The site considered here, on the LeuA allosteric (dimerisation) domain-containing protein from Sulfobacillus, poses a problem of mixed chemistry. Its strands present valine, leucine and isoleucine side chains among charged and polar ones, so a binder has to cover nonpolar surface while leaving the polar groups with partners or with water. All structures and binding outcomes below are computed, and none is measured at the bench.

Target sequence: MTATYQQYREILERVPHIQREEIVEDGAGGLRVQVLSHSSQSPRHVVREIVSLLRTAGWHDIKTDDIVMVQIQQDTEQPKALGRLRIAGFAVTFGEAGYEATCRLVHGEHEFHGRGVAPDSVQAVAMATLQAVNVALGQKSGLKLVHAEQMSVAGVDLSLALVKDDEDVTAGNAVRRESAPEETMMRAVLDAINRRFVLYTGQKV

Starting design, an 80-residue minibinder: MKKRVKRVGEPVKFDKKAVKKMLLEEIPPEPYMKNRVNIMNGKGEVAYELLIELDLPGLSPEEAQRALEAEIEELLAELD

Predicted structure:
């Protein structure tokens, strides 16, 4: 039973219009599927897709009555940033302790500042960015920088950041285009984090 | 005074702990936020409408998270 629940949850995780999912017991020995969506797409369409996928996976008796939908409506009265931290600026100076980086991130009307010191400017910026993220999250998350590296793969320059919390390690990356390597690293760190923030706004981009 | 919880249609049974978990994972813990949430049956018919609102200047993000959790718990409890 527990392994079957996990299989069904994994299937639901791949549905682009479903942000969160839970499968629970209904108190009568049956199961209930509870899903959360931000989509303006018809709830009936989403339910039909769920029923189809779970029947194919072996839940042959699933019915629409077994499904509860939770939908978060976007309100035009709220600040409408994508719920993501955005880069507002950075600075790097070189001194006795190595490179010192500062950065400014913005979410809504709030600014968050971070500082990092490292032997290398890209590392310093990665540290500064993550500190600003921890400030924005109330430092409760306790995110730590595991790794930051600039690399070239198949002739493409990119930055990679690995960030961990108490439960998981998340990777983020950014392809360098016309930006400085420091800015590219900031985007990589934010990429590692923004999956959680982007999901709160209900947009998968 | 606006109602924060509206019974809009036919009631639907759901697990409140699971809904609370989903909402807490999805809604950013901001001191200024307003989210309208519909709880619907499998036919897409809305049973309940919740207004989740924080307007508490001066809260840190951590304080906002605790306030959000308390607000969601209170709203879901009103459905009993």
């Amino acid at each position: 039973m527990t392994a079957t629940y996990q299989q069904y949850r994994e299937i639901l995780e791949r549905v682009p219009h479903i942000q969160r999912e839970e499968i629970v017991e209904d108190g009568a020995g049956g199961l209930r599927v509870q899903v959360l969506s931000h989509s303006s797409q018809s709830p009936r369409h989403v339910v039909r897709e769920i029923v189809s996928l779970l029947r194919t996976a072996g839940w042959h008796d699933i019915k629409t009555d077994d499904i509860v939908m939770v939908q978060i409506q976007q309100d035009t009265e709220q600040p409408k940033a994508l719920g993501r931290l955005r880069i507002a600026g950075f600075a790097v100076t070189f001194g006795e302790a190595g490179y010192e980086a500062t950065c400014r991130l913005v979410h809504g009307e709030h600014e968050f500042h971070g500082r990092g010191v490292a032997p290398d400017s890209v590392q310093a910026v990665a540290m500064a960015t993550l500190q600003a993220v921890n400030v924005a999250l109330g430092q409760k998350s306790g995110l730590k920088l595991v790794h930051a590296e600039q690399m070239s793969v198949a002739g493409v320059d990119l930055s990679l950041a690995l960030v961990k919390d108490d439960e998981d390690v998340t990777a983020g990356n950014a392809v360098r285009r016309e930006s400085a390597p420091e800015e590219t690293m900031m985007r990589a760190v934010l990429d590692a984090i923004n999956r959680r923030f982007v999901l709160y706004t209900g947009q998968k981009v | 005074m606006k109602k924060r919880v509206k019974r809009v249609g036919e009631p639907v049974k759901f697990d409140k702990k699971a809904v609370k978990k989903m909402l807490l994972e999805e809604i950013p813990p901001e001191p200024y936020m307003k989210n309208r949430v519909n709880i619907m049956n499998g036919k897409g018919e809305v049973a309940y409408e919740l207004l989740i609102e924080l307007d508490l200047p001066g809260l840190s993000p951590e304080e906002a998270q605790r306030a959000l959790e308390a607000e969601i718990e209170e709203l879901l409890a009103e459905l009993d």

The starting design lays its first helix across the target's strands and pairs its second strand with target M69 to Q73. It is the initial baseline, and each mutant is built on, and compared with, the best design so far.

## Mutant 1: K34R

K34R leaves predicted binding unchanged. The binder's loop lysine only grazes target D75 and Q78, and the arginine, in a shifted pose, finds no lasting partner. The change is not kept.

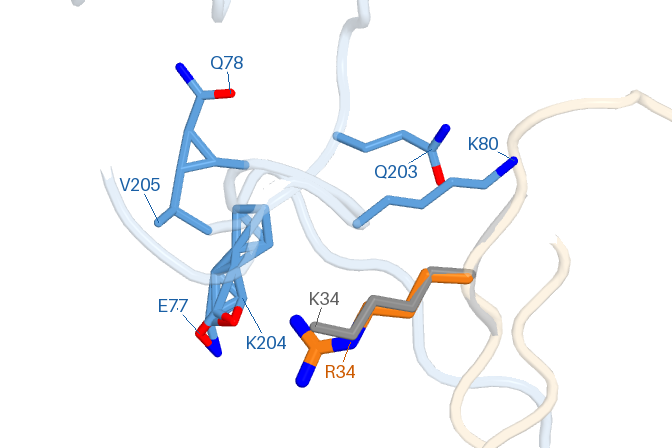
K34R near target E77, Q78 and K80, with the old side chain in gray, the new one in orange and target residues in blue. Here and below, any dashes link polar atoms that lie close in one sampled model; the text counts only contacts that most of the models share.

## Mutant 2: E30S

E30S is predicted to be tolerated. The pose moves, but neither glutamate nor serine in this binder loop engages the target steadily, so the charge appears dispensable. The baseline stands.

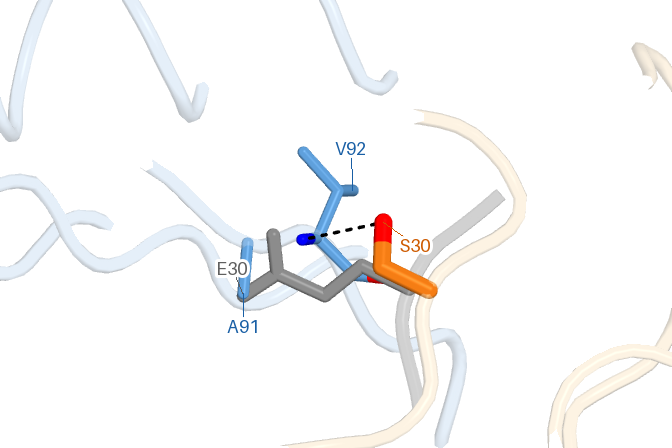
E30S, shown with target A91 and V92.

## Mutant 3: E62R

With E62R, predicted affinity stays about level. The glutamate, in the binder's second helix, brushes target K140, whereas the arginine holds no contact. The binder repositions, bringing its E26 against target R20. The charge reversal is not retained.

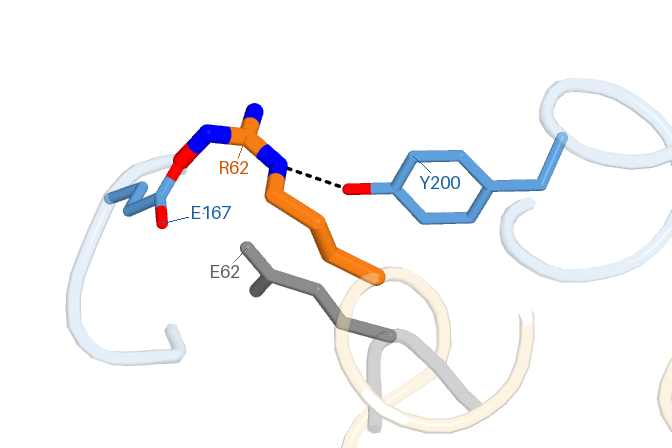
E62R, shown with target E167 and Y200.

## Mutant 4: E26N

E26N brings neither a predicted gain nor a loss. In the binder's first helix, E26 lies against target Q19, L36, H38 and I72, with a salt bridge to R20 and a hydrogen bond to H38. The shorter, neutral asparagine reaches only L36. Binder M40 gains contact with target V70 as binder V19 loses it. The glutamate's polar bonds seem to add little overall, perhaps because water competes for them. E26 stays.

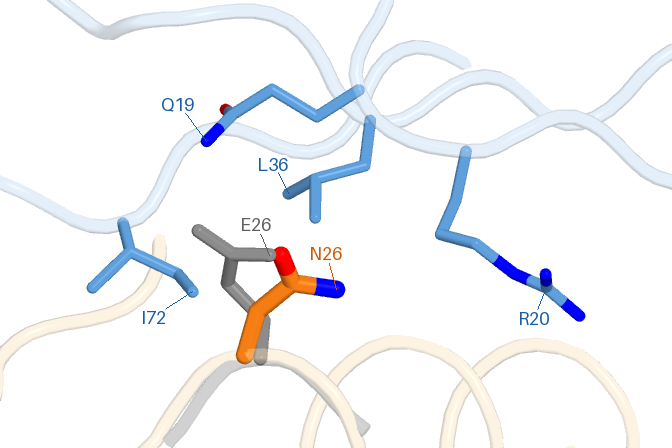
E26N beside target Q19, R20, L36 and I72.

## Mutant 5: V19W

V19W is predicted to be severely damaging. The valine, in the binder's first helix, rests on target V70, and the tryptophan spreads over V68, M69 and V70. Binder F14 loses its hold on target V68, and new contacts from binder P31 and K34 do not compensate. The bulky indole probably crowds a nonpolar patch that the smaller valine shares with F14. Valine is kept.

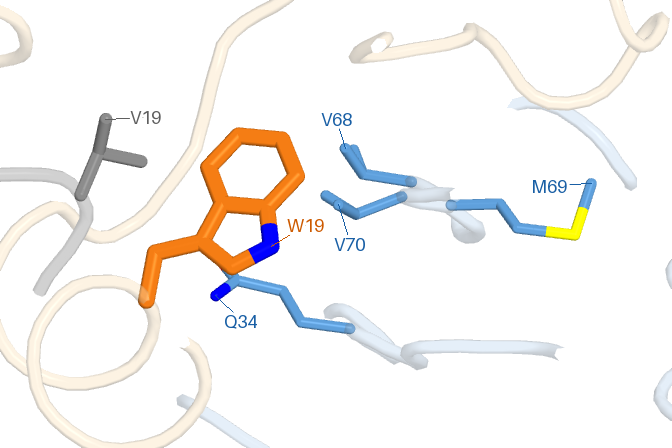
V19W among target Q34, V68, M69 and V70.

## Mutant 6: M22F

Predicted binding is improved by M22F. Both side chains reach from the binder's first helix to target R20, E21, E22, Q34, V35 and L36. A flat, rigid ring may cover this strand surface better than flexible methionine does. As the pose adjusts, binder E26 gains a hydrogen bond to target Q19, binder K34 a backbone bond to target D75, and binder M40 a contact with target V70, while binder K21 gives up its salt bridge to target E22. This mutant becomes the baseline.

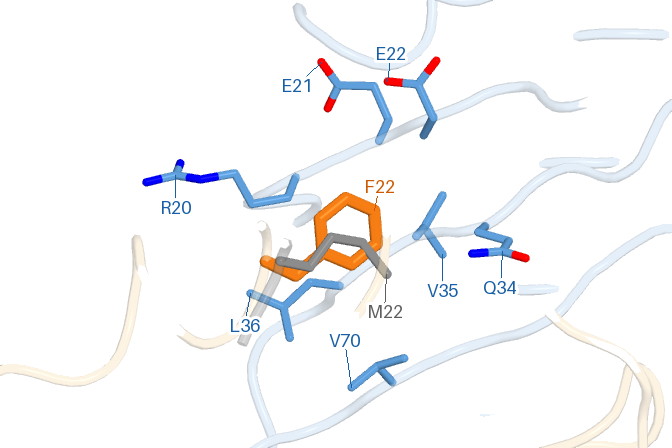
M22F against target R20, E21, E22, Q34, V35 and L36.

## Mutant 7: F14S

Predicted affinity decreases with F14S. The phenylalanine, in a binder loop, covers target V68, but serine only skims V68 and Q34. The pose shifts and binder V19 parts from target V70. A small polar side chain presumably leaves these valines poorly buried, and the change is dropped.

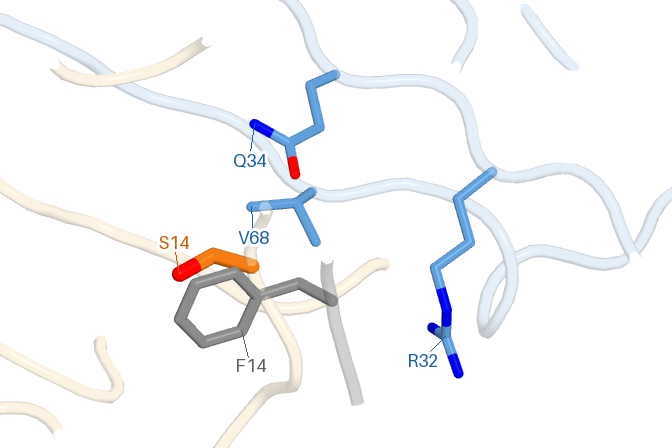
F14S near target R32, Q34 and V68.

## Mutant 8: E30T

By the model, E30T makes the binder about as likely to bind as before. The loop glutamate has no stable partner, and threonine makes only glancing contact with target T201. In the altered pose binder Y32 meets target H110, without evident benefit. The baseline is unchanged.

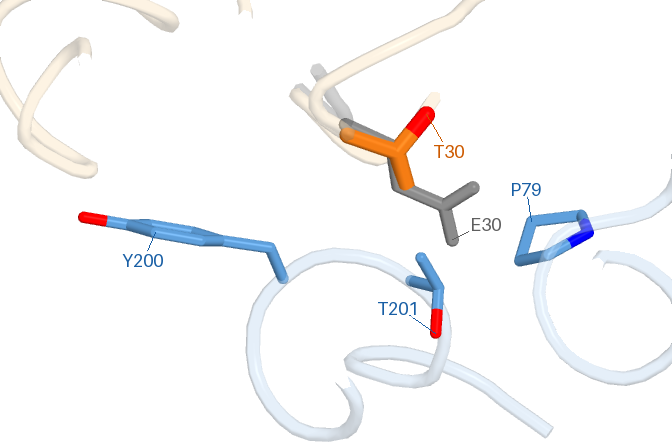
E30T, shown with target P79, Y200 and T201.

## Mutant 9: P28I and N35D

P28I and N35D together are predicted to be tolerated. In the binder's loop, proline lightly touches target Q74, while isoleucine settles on L82. In the second strand, asparagine lies against target I72, and aspartate against both I72 and Q74. The pose shifts, and binder M40 leaves target V70, a loss that may offset the added contact. Neither change is kept.

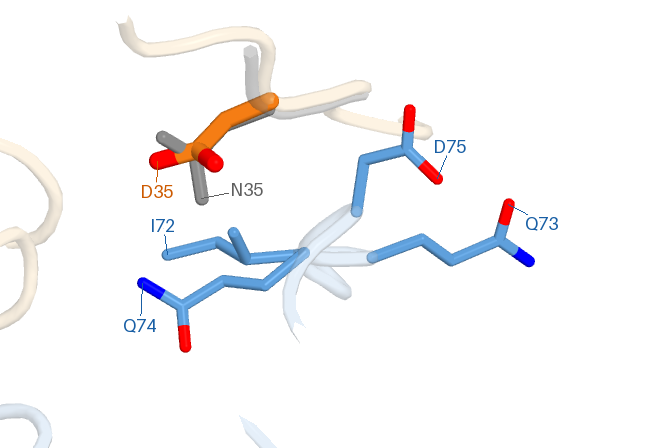
N35D beside target I72, Q73, Q74 and D75.

## Mutant 10: M33L and M40I

The pair M33L and M40I is predicted to be advantageous. Binder loop position 33 goes from no persistent contact to a faint one with target D75. In the second strand, I40 keeps the methionine's contacts with target P43, M69 and Q71 and its backbone bond to M69, but not the contact with V70. Binder E26 loses its hydrogen bond to target Q19.

These contacts do not explain the gain. Isoleucine favors strand conformations and might steady the pairing, but neither change is tested alone. Both join M22F in the new baseline.

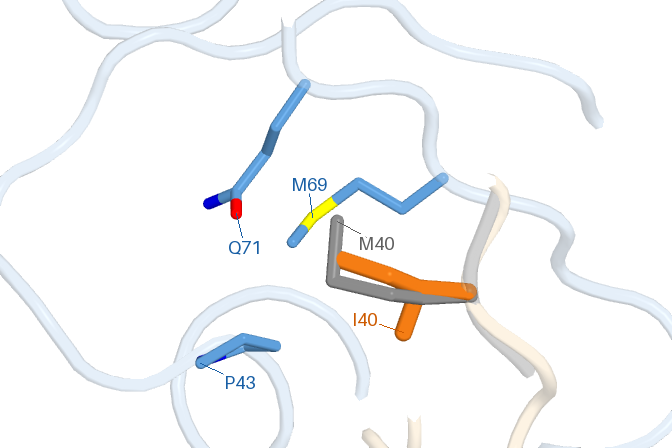
M40I against target P43, M69 and Q71.

## Mutant 11: G44W and E49L

Combining G44W with E49L gives a large predicted loss. In the baseline, binder loop residue G44 just reaches target P43 and R44, and E49, in the binder's third strand, makes no steady contact. The mutant cannot be placed on the target reliably, so its contacts are unknown. Tryptophan could clash with the target helix or strain a turn that needs glycine, although E49L may also contribute. Both are discarded.

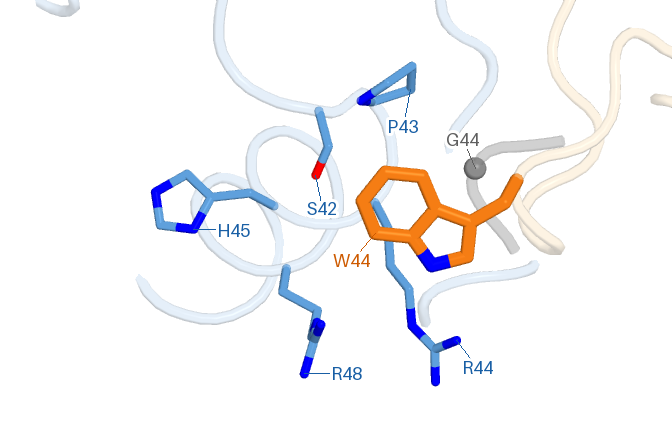
G44W laid onto the earlier pose, near target S42, P43, R44, H45 and R48.

## Mutant 12: K34R and N35D

Predicted binding is unchanged by K34R with N35D. Binder K34 has only marginal contact with target Q73 to D75 and Q78, whereas arginine forms a salt bridge and a backbone hydrogen bond with D75. Binder position 35 trades its hydrogen bond to target Q74 for contact with I72, and the pose shifts. The new ion pair may be too exposed to help, or may be offset by the lost bond. The pair is not adopted.

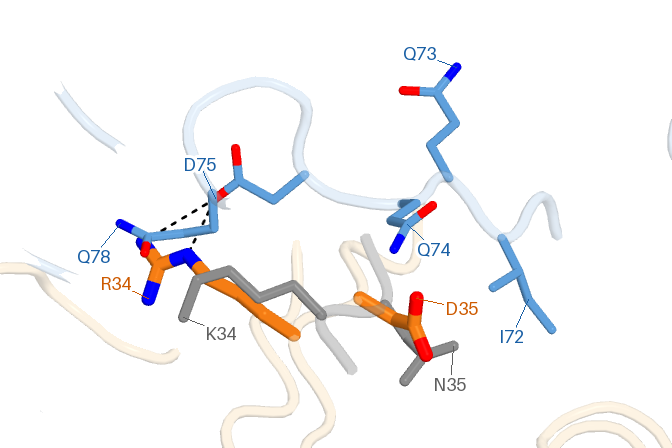
K34R and N35D beside target I72, Q73, Q74, D75 and Q78.

## Mutant 13: E30T

On the present baseline, E30T is again predicted to be neutral. Neither side chain holds on to the target. Binder K34 now touches target D75 and binder R36 forms a salt bridge with it, further suggesting that pairing with this aspartate adds little. E30 remains.

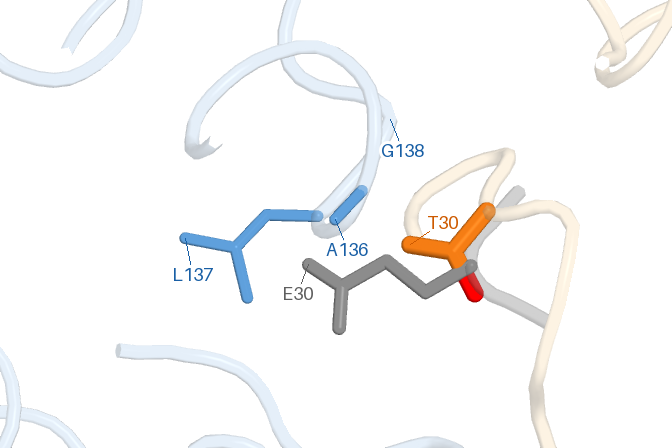
E30T, shown with target A136, L137 and G138.

## Mutant 14: P31M and I39L

With P31M and I39L, the design is less likely to bind, by the model. Binder loop position 31 stays clear of lasting contact. In the second strand, isoleucine grazes target V68 and M69, while leucine leans on V70. The pose shifts, binder V19 loses target V70, and binder G42 loses its backbone bond to target I67. Leucine may displace V19 and disturb the strand pairing, or removing proline may loosen the loop, and this mutant cannot separate the two. Neither change is carried forward.

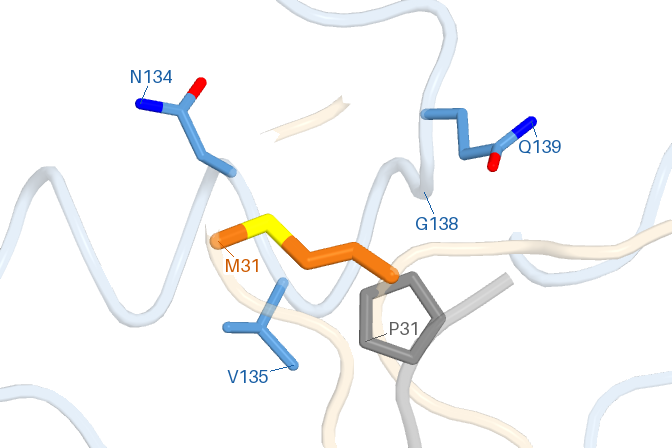
P31M, shown with target N134, V135, G138 and Q139.

## Mutant 15: N35D

N35D alone has no clear effect on predicted affinity. The binder again exchanges a hydrogen bond to target Q74 for contact with I72, and in the shifted pose its E25 gains a backbone hydrogen bond with target R20. The bond to Q74 appears replaceable, and the baseline stays.

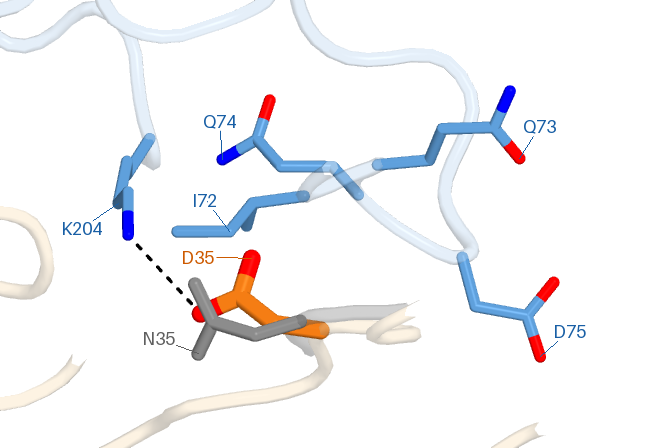
N35D near target I72, Q73, Q74, D75 and K204.

## The final design and the target's preferences

The best design is mutant 10, which carries M22F, M33L and M40I. It has a confidently modelled interface and is predicted to bind better than the starting design.

Final sequence: MKKRVKRVGEPVKFDKKAVKKFLLEEIPPEPYLKNRVNIINGKGEVAYELLIELDLPGLSPEEAQRALEAEIEELLAELD

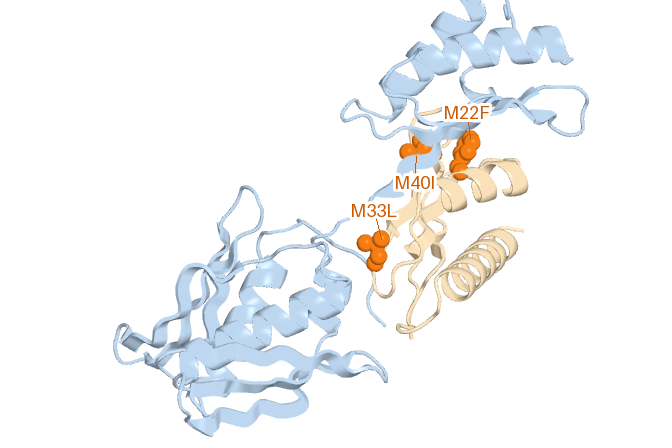
The final complex, with the target in pale blue, the binder in pale orange and the side chains that differ from the start as orange spheres.

The predictions favor nonpolar side chains of well-matched size on the target's strands. On the binder, these are phenylalanine at 14 over target V68, a compact valine at 19 on target V70, and an aromatic ring at 22 between target R20 and L36. Binder L23, I27 and V37 cover target I72, though they are not varied here.

The favored design also pairs backbones, joining binder R36, N38, I40 and G42 to target Q73, Q71, M69 and I67, respectively. Isoleucine suits binder position 40, with the caveat that its predicted gain comes together with M33L.

The polar margin is more permissive. Binder positions 26, 30, 34, 35 and 62 accept the polar substitutions tried, and extra salt bridges to target D75 bring no predicted gain. The predictions argue against great bulk at binder position 19, a small polar residue at 14, and the combinations G44W with E49L and P31M with I39L.